Interviewer: The target is a sugar ABC transporter permease from Nostoc: MASTSNVQITIALQEPGLDDDELQDQTQRLLQQMLELDEVEDASLYREAEAPEGSKSLTGLAVGWLTTQVNAKNIKALMGFLGDRLGNKTIELEIESNGKKLKVKASSRQELEAAIEAAQKFVAG

The starting nanobody, numbered sequentially along its chain, is: QVQLQESGGGLVQPGGSLRLSCAASGSLSNADVYGWYRQPPGKQREWVATIRRSGTAFYADSVKGRFAISRDNAKNTVYLQMNDLKPEDTAVYYCNALKGDDFSWGQGTQVTVSS

Structure prediction before any mutation:
Amino acid sequence: MASTSNVQITIALQEPGLDDDELQDQTQRLLQQMLELDEVEDASLYREAEAPEGSKSLTGLAVGWLTTQVNAKNIKALMGFLGDRLGNKTIELEIESNGKKLKVKASSRQELEAAIEAAQKFVAG
Amino acid sequence: QVQLQESGGGLVQPGGSLRLSCAASGSLSNADVYGWYRQPPGKQREWVATIRRSGTAFYADSVKGRFAISRDNAKNTVYLQMNDLKPEDTAVYYCNALKGDDFSWGQGTQVTVSS
């Protein structure tokens, strides 16, 4: 019997004033930081067969995007990690759990902390 | 100062194998994670593999089953064994280290897969 306790999170970073190379470097840094965490089951750069409207894709990768799989029991730890690392950045999160999706956007530390609380409640409920 | 030094790149035929090495020194010794990235001609640098201090490894889908990352913590060296190489694997391969807040890159080694 397979448990469906894993949660998929797609993270999009955006920071005004960064070019695509700088943004992708920050995204790669975040990927490595997440893969260090025992709580993360998997993570990778987001791939899309076609570039999303309004995004740049020079190699078939959406700039500033990554995805991760986290066991639901570890979502609070991951969200705390994101809050600690991304407090000054504009981000979008899409959290998928049990066929339901929550999409949040944060462009300040206060908004990010609120988005993290919403994500934790979403996964718990 | 150069603290990550890649080696082992070269020209190889499709289906062949190469083993890349990356020697870590100074403050990047015993990094929390090491990774391999690659930059194909005309494309952005893309993630290939990551390995924790514990030896737990993660791979991009495009290389799963063909590449194996490993690390020798006593020698502060990380390896990438690349098997069943394809023309699409042609790229400059970069070693990467994350240790605390230090996120650093090597200078790269060229891998060319061509008949």
């Amino acid at each position: 019997m397979a448990s469906t306790s894993n949660v998929q999170i797609t993270i999009a970073l955006q920071e005004p004033g960064l070019d695509d190379d700088e943004l992708q470097d920050q995204t790669q840094r975040l990927l490595q930081q997440m893969l260090e965490l025992d709580e993360v089951e998997d993570a990778s750069l987001y791939r899309e067969a076609e570039a999303p409207e309004g995004s740049k894709s020079l190699t078939g990768l959406a700039v500033g995007w990554l995805t991760t799989q986290v066991n639901a029991k570890n979502i609070k730890a991951l969200m705390g990690f994101l809050g600690d690392r991304l407090g000054n950045k504009t981000i979008e999160l899409e959290i998928e759990s049990n066929g339901k999706k929550l999409k949040v956007k944060a462009s300040s530390r206060q908004e990010l902390e609120a988005a993290i609380e919403a994500a934790q409640k979403f996964v718990a409920g | 100062q150069v603290q990550l030094q890649e080696s082992g790149g070269g020209l190889v035929q499709p289906g062949g194998s190469l083993r890349l090495s990356c020697a870590a020194s100074g403050s990047l010794s015993n990094a929390d994670v090491y990774g391999w990235y690659r930059q194909p001609p005309g494309k952005q640098r893309e993630w290939v593999a990551t390995i924790r201090r514990s030896g737990t490894a993660f791979y991009a889908d495009s290389v799963k089953g063909r590449f194996a990352i490993s690390r020798d913590n006593a020698k502060n060296t990380v390896y990438l064994q690349m098997n069943d190489l394809k023309p699409e694997d042609t790229a400059v391969y970069y070693c990467n280290a994350l240790k605390g807040d230090d996120f650093s890159w090597g200078q790269g080694t060229q891998v060319t897969v061509s008949s």

Designer: Every structure and binding outcome here comes from computation rather than measurement.

Interviewer: The first trial puts threonine in place of the binder's Phe103, which lies in CDR3 against target Gln28, Arg29 and Gln32. What happens?

Designer: Predicted binding is far weaker, and no reliable pose emerges. Threonine is probably too small to cover that stretch of helix.

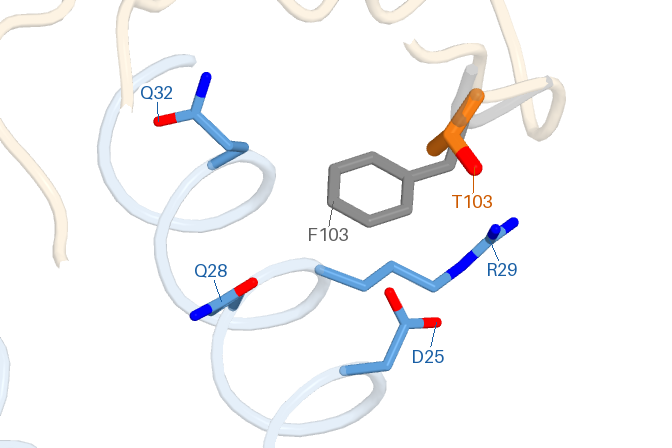
Threonine in place of Phe103, overlaid on the parent's pose near target Gln28, Arg29 and Gln32, with the old side chain gray, the new orange and target residues blue. In every panel, a dashed line is a polar contact in that particular model; the text counts only contacts that most of the models share.

Interviewer: What about alanine in place of Gly35, which grazes target Gln32, plus tryptophan in place of CDR2's Arg52? The arginine hydrogen-bonds to the target backbone at Leu35 and Leu37 and pairs with Asp38.

Designer: That comes out far behind in the prediction, with no clear placement. Losing arginine's bonds may explain it, though the mutations aren't separated.

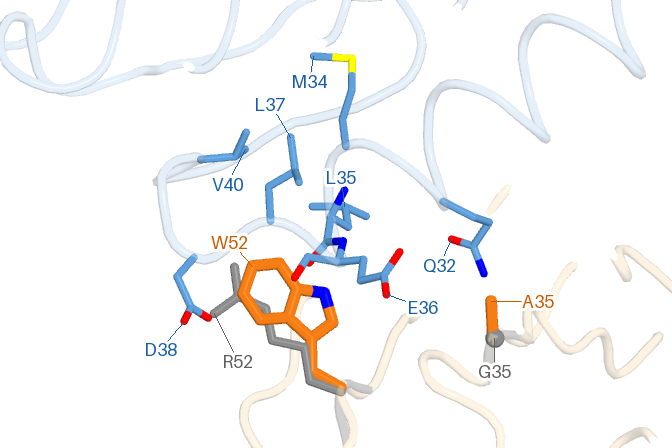
Binder Trp52 and Ala35, overlaid near target Gln32, Leu35 and Asp38.

Interviewer: Next come serine in place of Arg52, phenylalanine in place of Asp101 and leucine in place of Asp102. In CDR3, Asp101's backbone bonds to target Arg29, while Asp102 has no lasting partner.

Designer: The modelled interaction gets much weaker, and the pose is uncertain. Removing these charged side chains may suit this polar surface poorly.

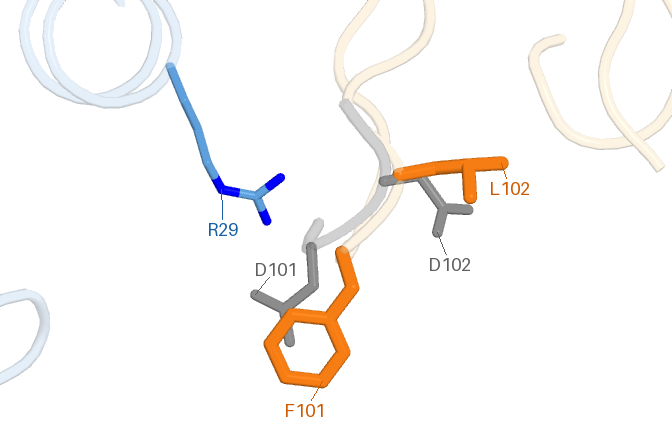
Binder Phe101 and Leu102, overlaid near target Arg29.

Interviewer: And methionine in place of CDR2's Phe58, which rests on target Leu35, with tryptophan in place of Asp101 and histidine in place of Phe103?

Designer: It is far inferior by the score. Disturbed aromatic packing is plausible, but there is no dependable pose to confirm it.

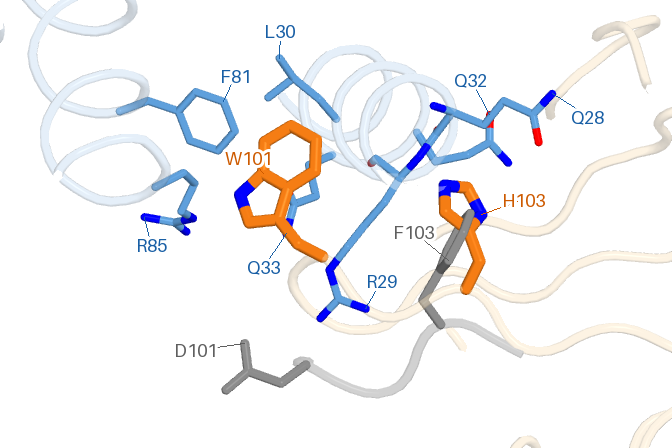
Binder Trp101 and His103, overlaid near target Arg29, Gln32 and Arg85.

Interviewer: Suppose leucine goes in place of Arg52, valine in place of Phe103, and phenylalanine in place of Leu98, which meets target Gln32 and Gln33 from CDR3.

Designer: The combination is predicted to be very damaging. Docking becomes uncertain, perhaps because several contacting side chains change shape together.

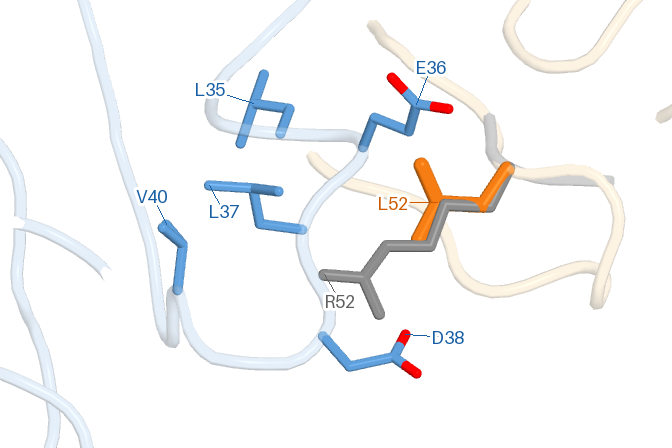
Leucine in place of Arg52, overlaid near target Leu35, Leu37 and Asp38.

Interviewer: How does tyrosine in place of the backbone-binding Arg52 fare alone?

Designer: Predicted binding is much weaker, without a settled pose. Tyrosine presumably cannot match arginine's multiple hydrogen-bond donors or its positive charge.

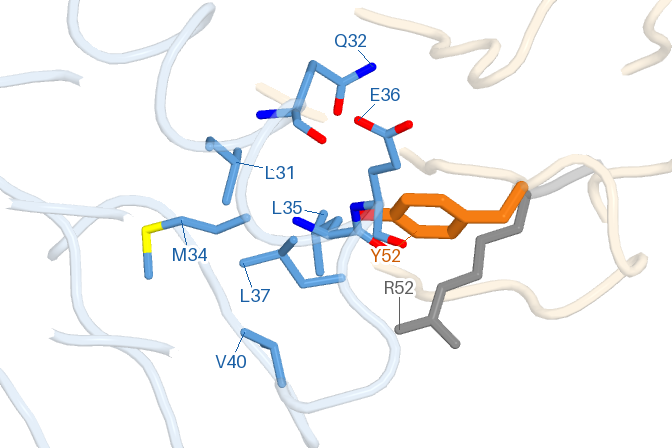
Tyrosine in place of Arg52, overlaid near target Leu35, Leu37 and Val40.

Interviewer: Now glutamate goes in place of Phe103, and glycine in place of CDR2's Thr50, which bonds to target Gln32 and touches Leu35.

Designer: This comes out ahead in the prediction and becomes the parent. Glu103 forms a salt bridge with target Arg29, while Gly50 keeps little contact. Binder Val33 gains packing against target Gln32 and Leu35, and binder Tyr37 loses target Gln28. The charge pair is a likely contributor, though this trial doesn't isolate it.

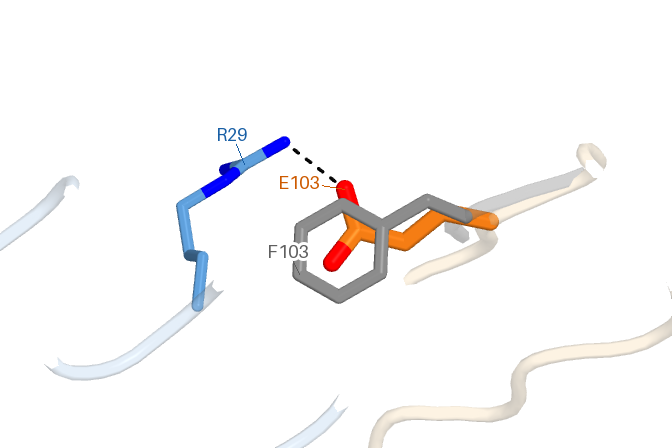
Glutamate in place of Phe103 near target Arg29, with the old binder overlaid on the new pose.

Interviewer: In CDR1, take leucine in place of Ala31, asparagine in place of Asp32 and leucine in place of Tyr34. Ala31 has no regular contact, Asp32 sits against target Glu36, and Tyr34 brushes target Gln32.

Designer: The modelled interaction gets far weaker. With no trustworthy pose, the contacts don't explain why.

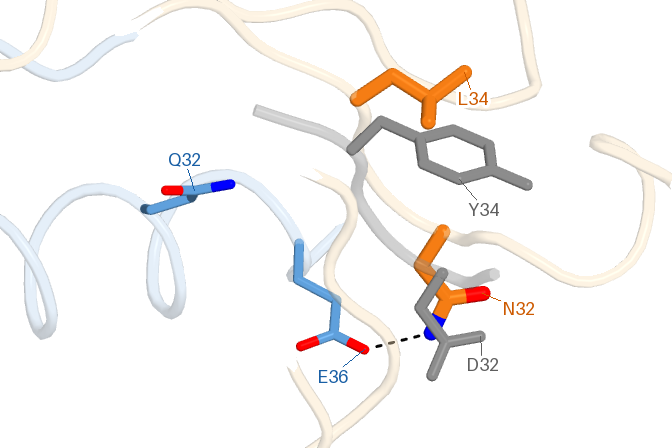
Binder Asn32 and Leu34 near target Gln32 and Glu36.

Interviewer: What of glycine in place of Leu98, beside target Gln32 and Gln33?

Designer: It falls far behind in the prediction and finds no convincing position. Glycine probably leaves a gap where leucine covers the glutamines, and may loosen the loop.

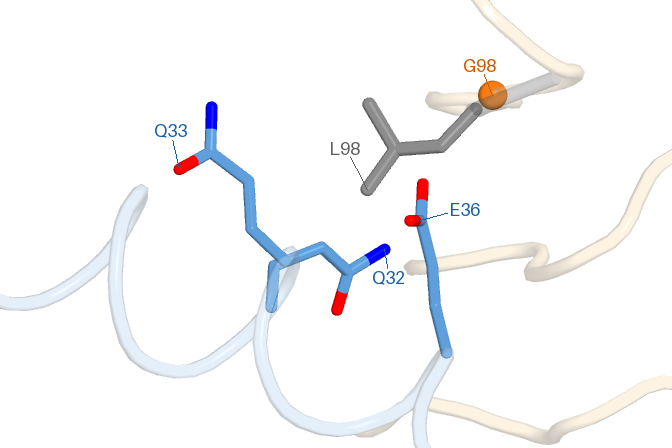
Glycine in place of Leu98, overlaid near target Gln32 and Gln33.

Interviewer: And glycine in place of Asp32, beside target Glu36?

Designer: That is superior by the score and becomes the parent. Gly32 hardly reaches Glu36, which now bonds to the backbone of binder Gly100. Relief of repulsion between negative charges is the likely reason. The earlier asparagine also removes the charge, but its companion mutations may mask any benefit.

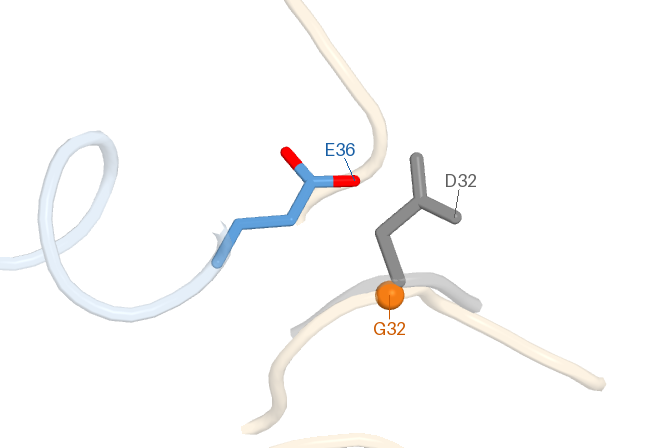
Glycine in place of Asp32 near target Glu36.

Interviewer: Next are threonine in place of Val33, asparagine in place of Gly35 and threonine in place of Leu98. All three positions border target Gln32, and Val33 also meets target Glu36.

Designer: Predicted binding is far weaker, with the pose unresolved. Nonpolar packing may matter even around glutamine, or Asn35 may crowd the site.

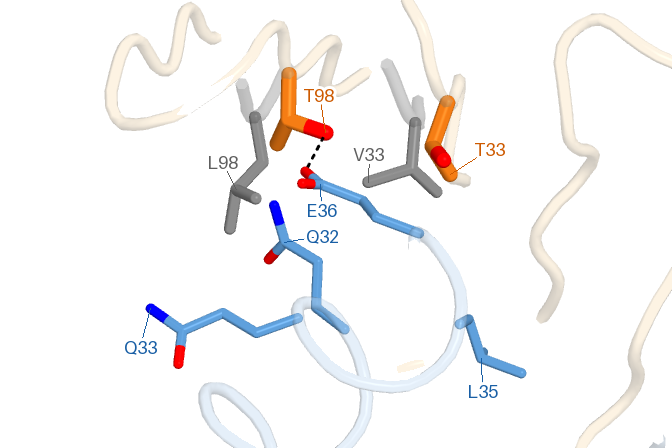
Binder Thr98 and Thr33 near target Gln32, Gln33 and Glu36.

Interviewer: What about lysine in place of Gly32, near target Glu36, with tyrosine in place of Phe58, now against target Leu35 and Asp42?

Designer: The pair is predicted to be highly damaging, and no firm pose results. Lysine could attract Glu36, but its own effect cannot be read here.

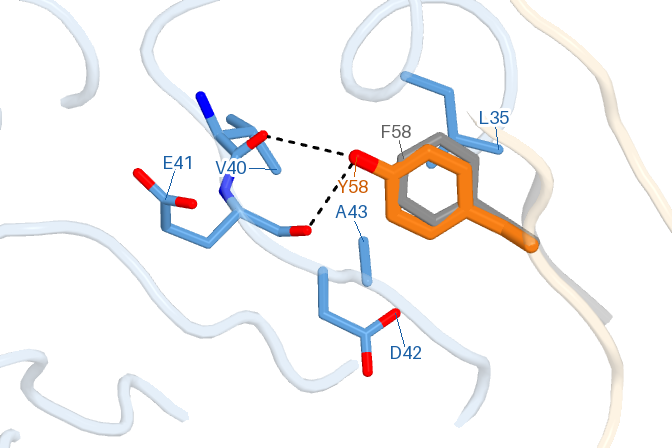
Tyrosine in place of Phe58 near target Leu35 and Asp42.

Interviewer: Suppose phenylalanine returns in place of Glu103, the partner of target Arg29.

Designer: It is far inferior by the score. The ring again covers target Gln28, Arg29 and Gln32, but the salt bridge disappears. This single mutation suggests that charge pairing outweighs aromatic packing here, at least in this parent.

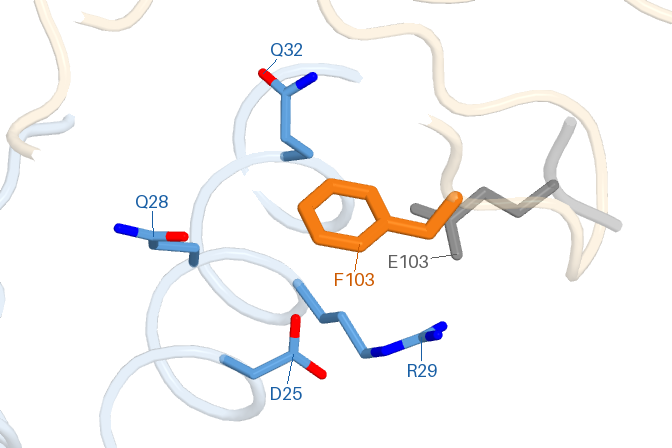
Phenylalanine in place of Glu103 near target Gln28, Arg29 and Gln32.

Interviewer: And lysine in place of CDR2's Arg53, which has no consistent target contact?

Designer: It is predicted to be tolerated, with essentially no change, so the parent stays. Lysine keeps the charge and likewise finds no partner, which probably explains it.

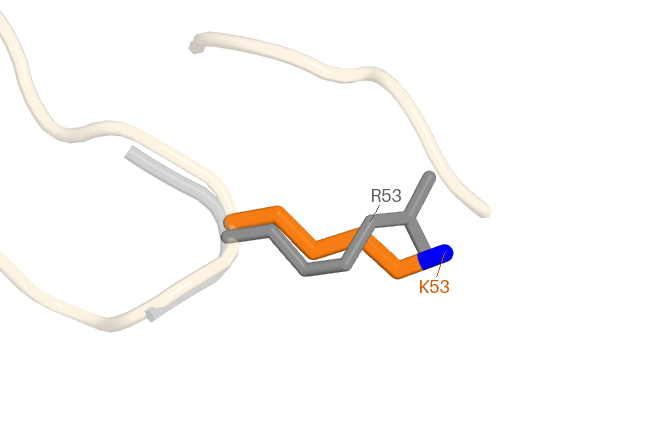
Lysine in place of Arg53, with no target residue close enough to draw.

Interviewer: What does tyrosine in place of Phe58 do alone, beside target Leu35 and Asp42?

Designer: The modelled interaction gets much weaker, with no reliable placement. The added hydroxyl may crowd the site or be costly to bury. This mutation could by itself account for the earlier result with Lys32.

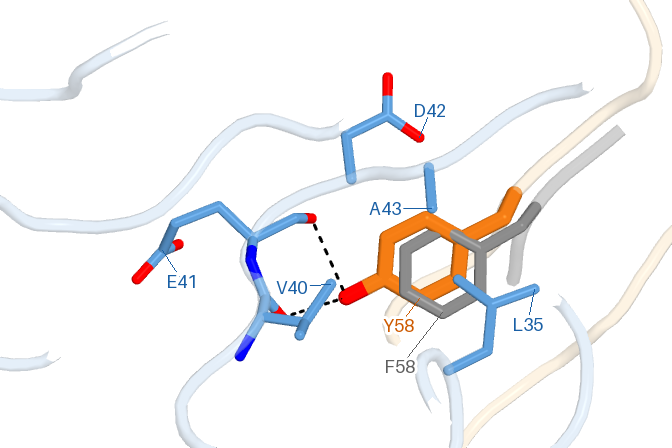
Tyrosine in place of Phe58 near target Leu35, Val40 and Asp42.

Interviewer: Now aspartate goes in place of Asn30, valine in place of Tyr34 and threonine in place of Gly50. Asn30 lacks a stable contact, and the others only skim target Gln32.

Designer: Predicted binding is stronger, making this the parent. Thr50 again bonds to target Gln32 and touches Leu35, while Asp30 and Val34 gain no contacts. Framework Trp47 shifts toward target Ser44 and Leu45. The contacts point to threonine, but the credit belongs to the combination.

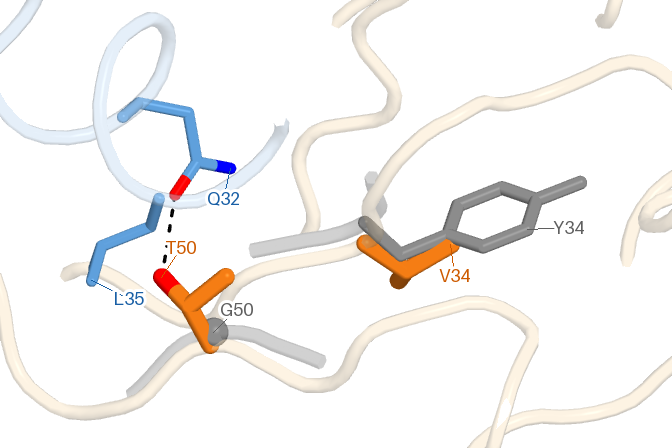
Binder Thr50 and Val34 near target Gln32 and Leu35.

Interviewer: And methionine in place of Arg52, which now bonds to the target backbone at Leu35, Leu37 and Val40?

Designer: It comes out far behind in the prediction, without a credible pose. Methionine is long and flexible but donates no side-chain hydrogen bonds, so reach alone seems insufficient.

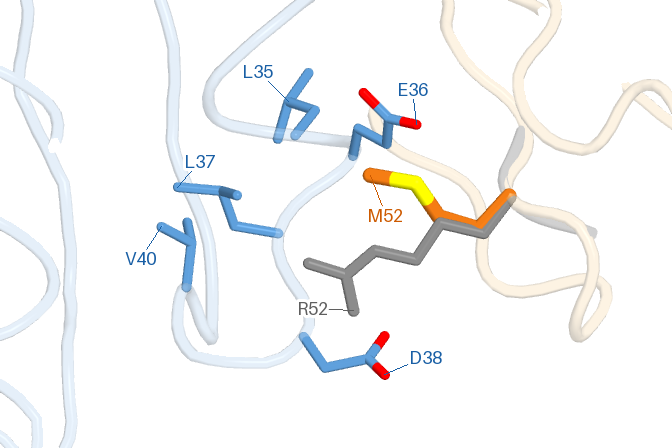
Methionine in place of Arg52, overlaid near target Leu35, Leu37 and Val40.

Interviewer: Which design is best overall?

Designer: The last parent, which has a confidently modelled interface and is far superior to the start by the score. It carries Asp30, Gly32, Val34 and Glu103, with the original Thr50 restored: QVQLQESGGGLVQPGGSLRLSCAASGSLSDAGVVGWYRQPPGKQREWVATIRRSGTAFYADSVKGRFAISRDNAKNTVYLQMNDLKPEDTAVYYCNALKGDDESWGQGTQVTVSS

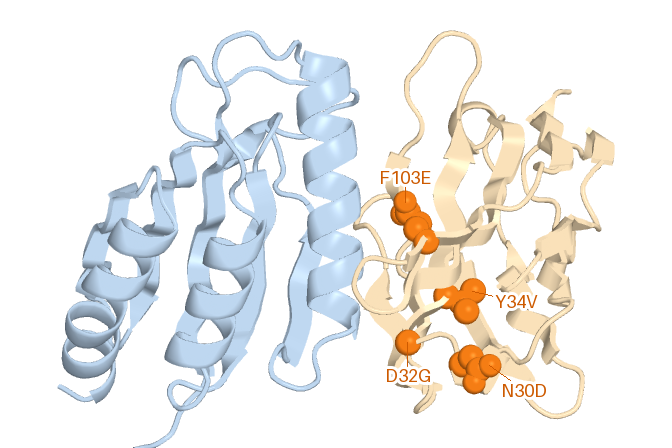
The final complex, with the target pale blue, the binder pale orange and side chains that differ from the start as orange spheres.

Interviewer: What does this target want from a binder?

Designer: The predictions favor arginine at binder position 52, donating hydrogen bonds to the target backbone where a helix ends, and glutamate at 103, facing target Arg29. They favor phenylalanine at 58 against target Leu35, and leucine at 98 across target Gln32 and Gln33. Binder Val33, Thr50 and Asn96 also surround target Gln32, and framework Trp47 covers target Leu31 and Leu35, though no trial isolates those roles.

Near target Glu36, the predictions prefer glycine to aspartate at binder position 32. They argue against replacing the binder's Arg52, stripping away its Leu98 side chain, or adding even a hydroxyl to its Phe58.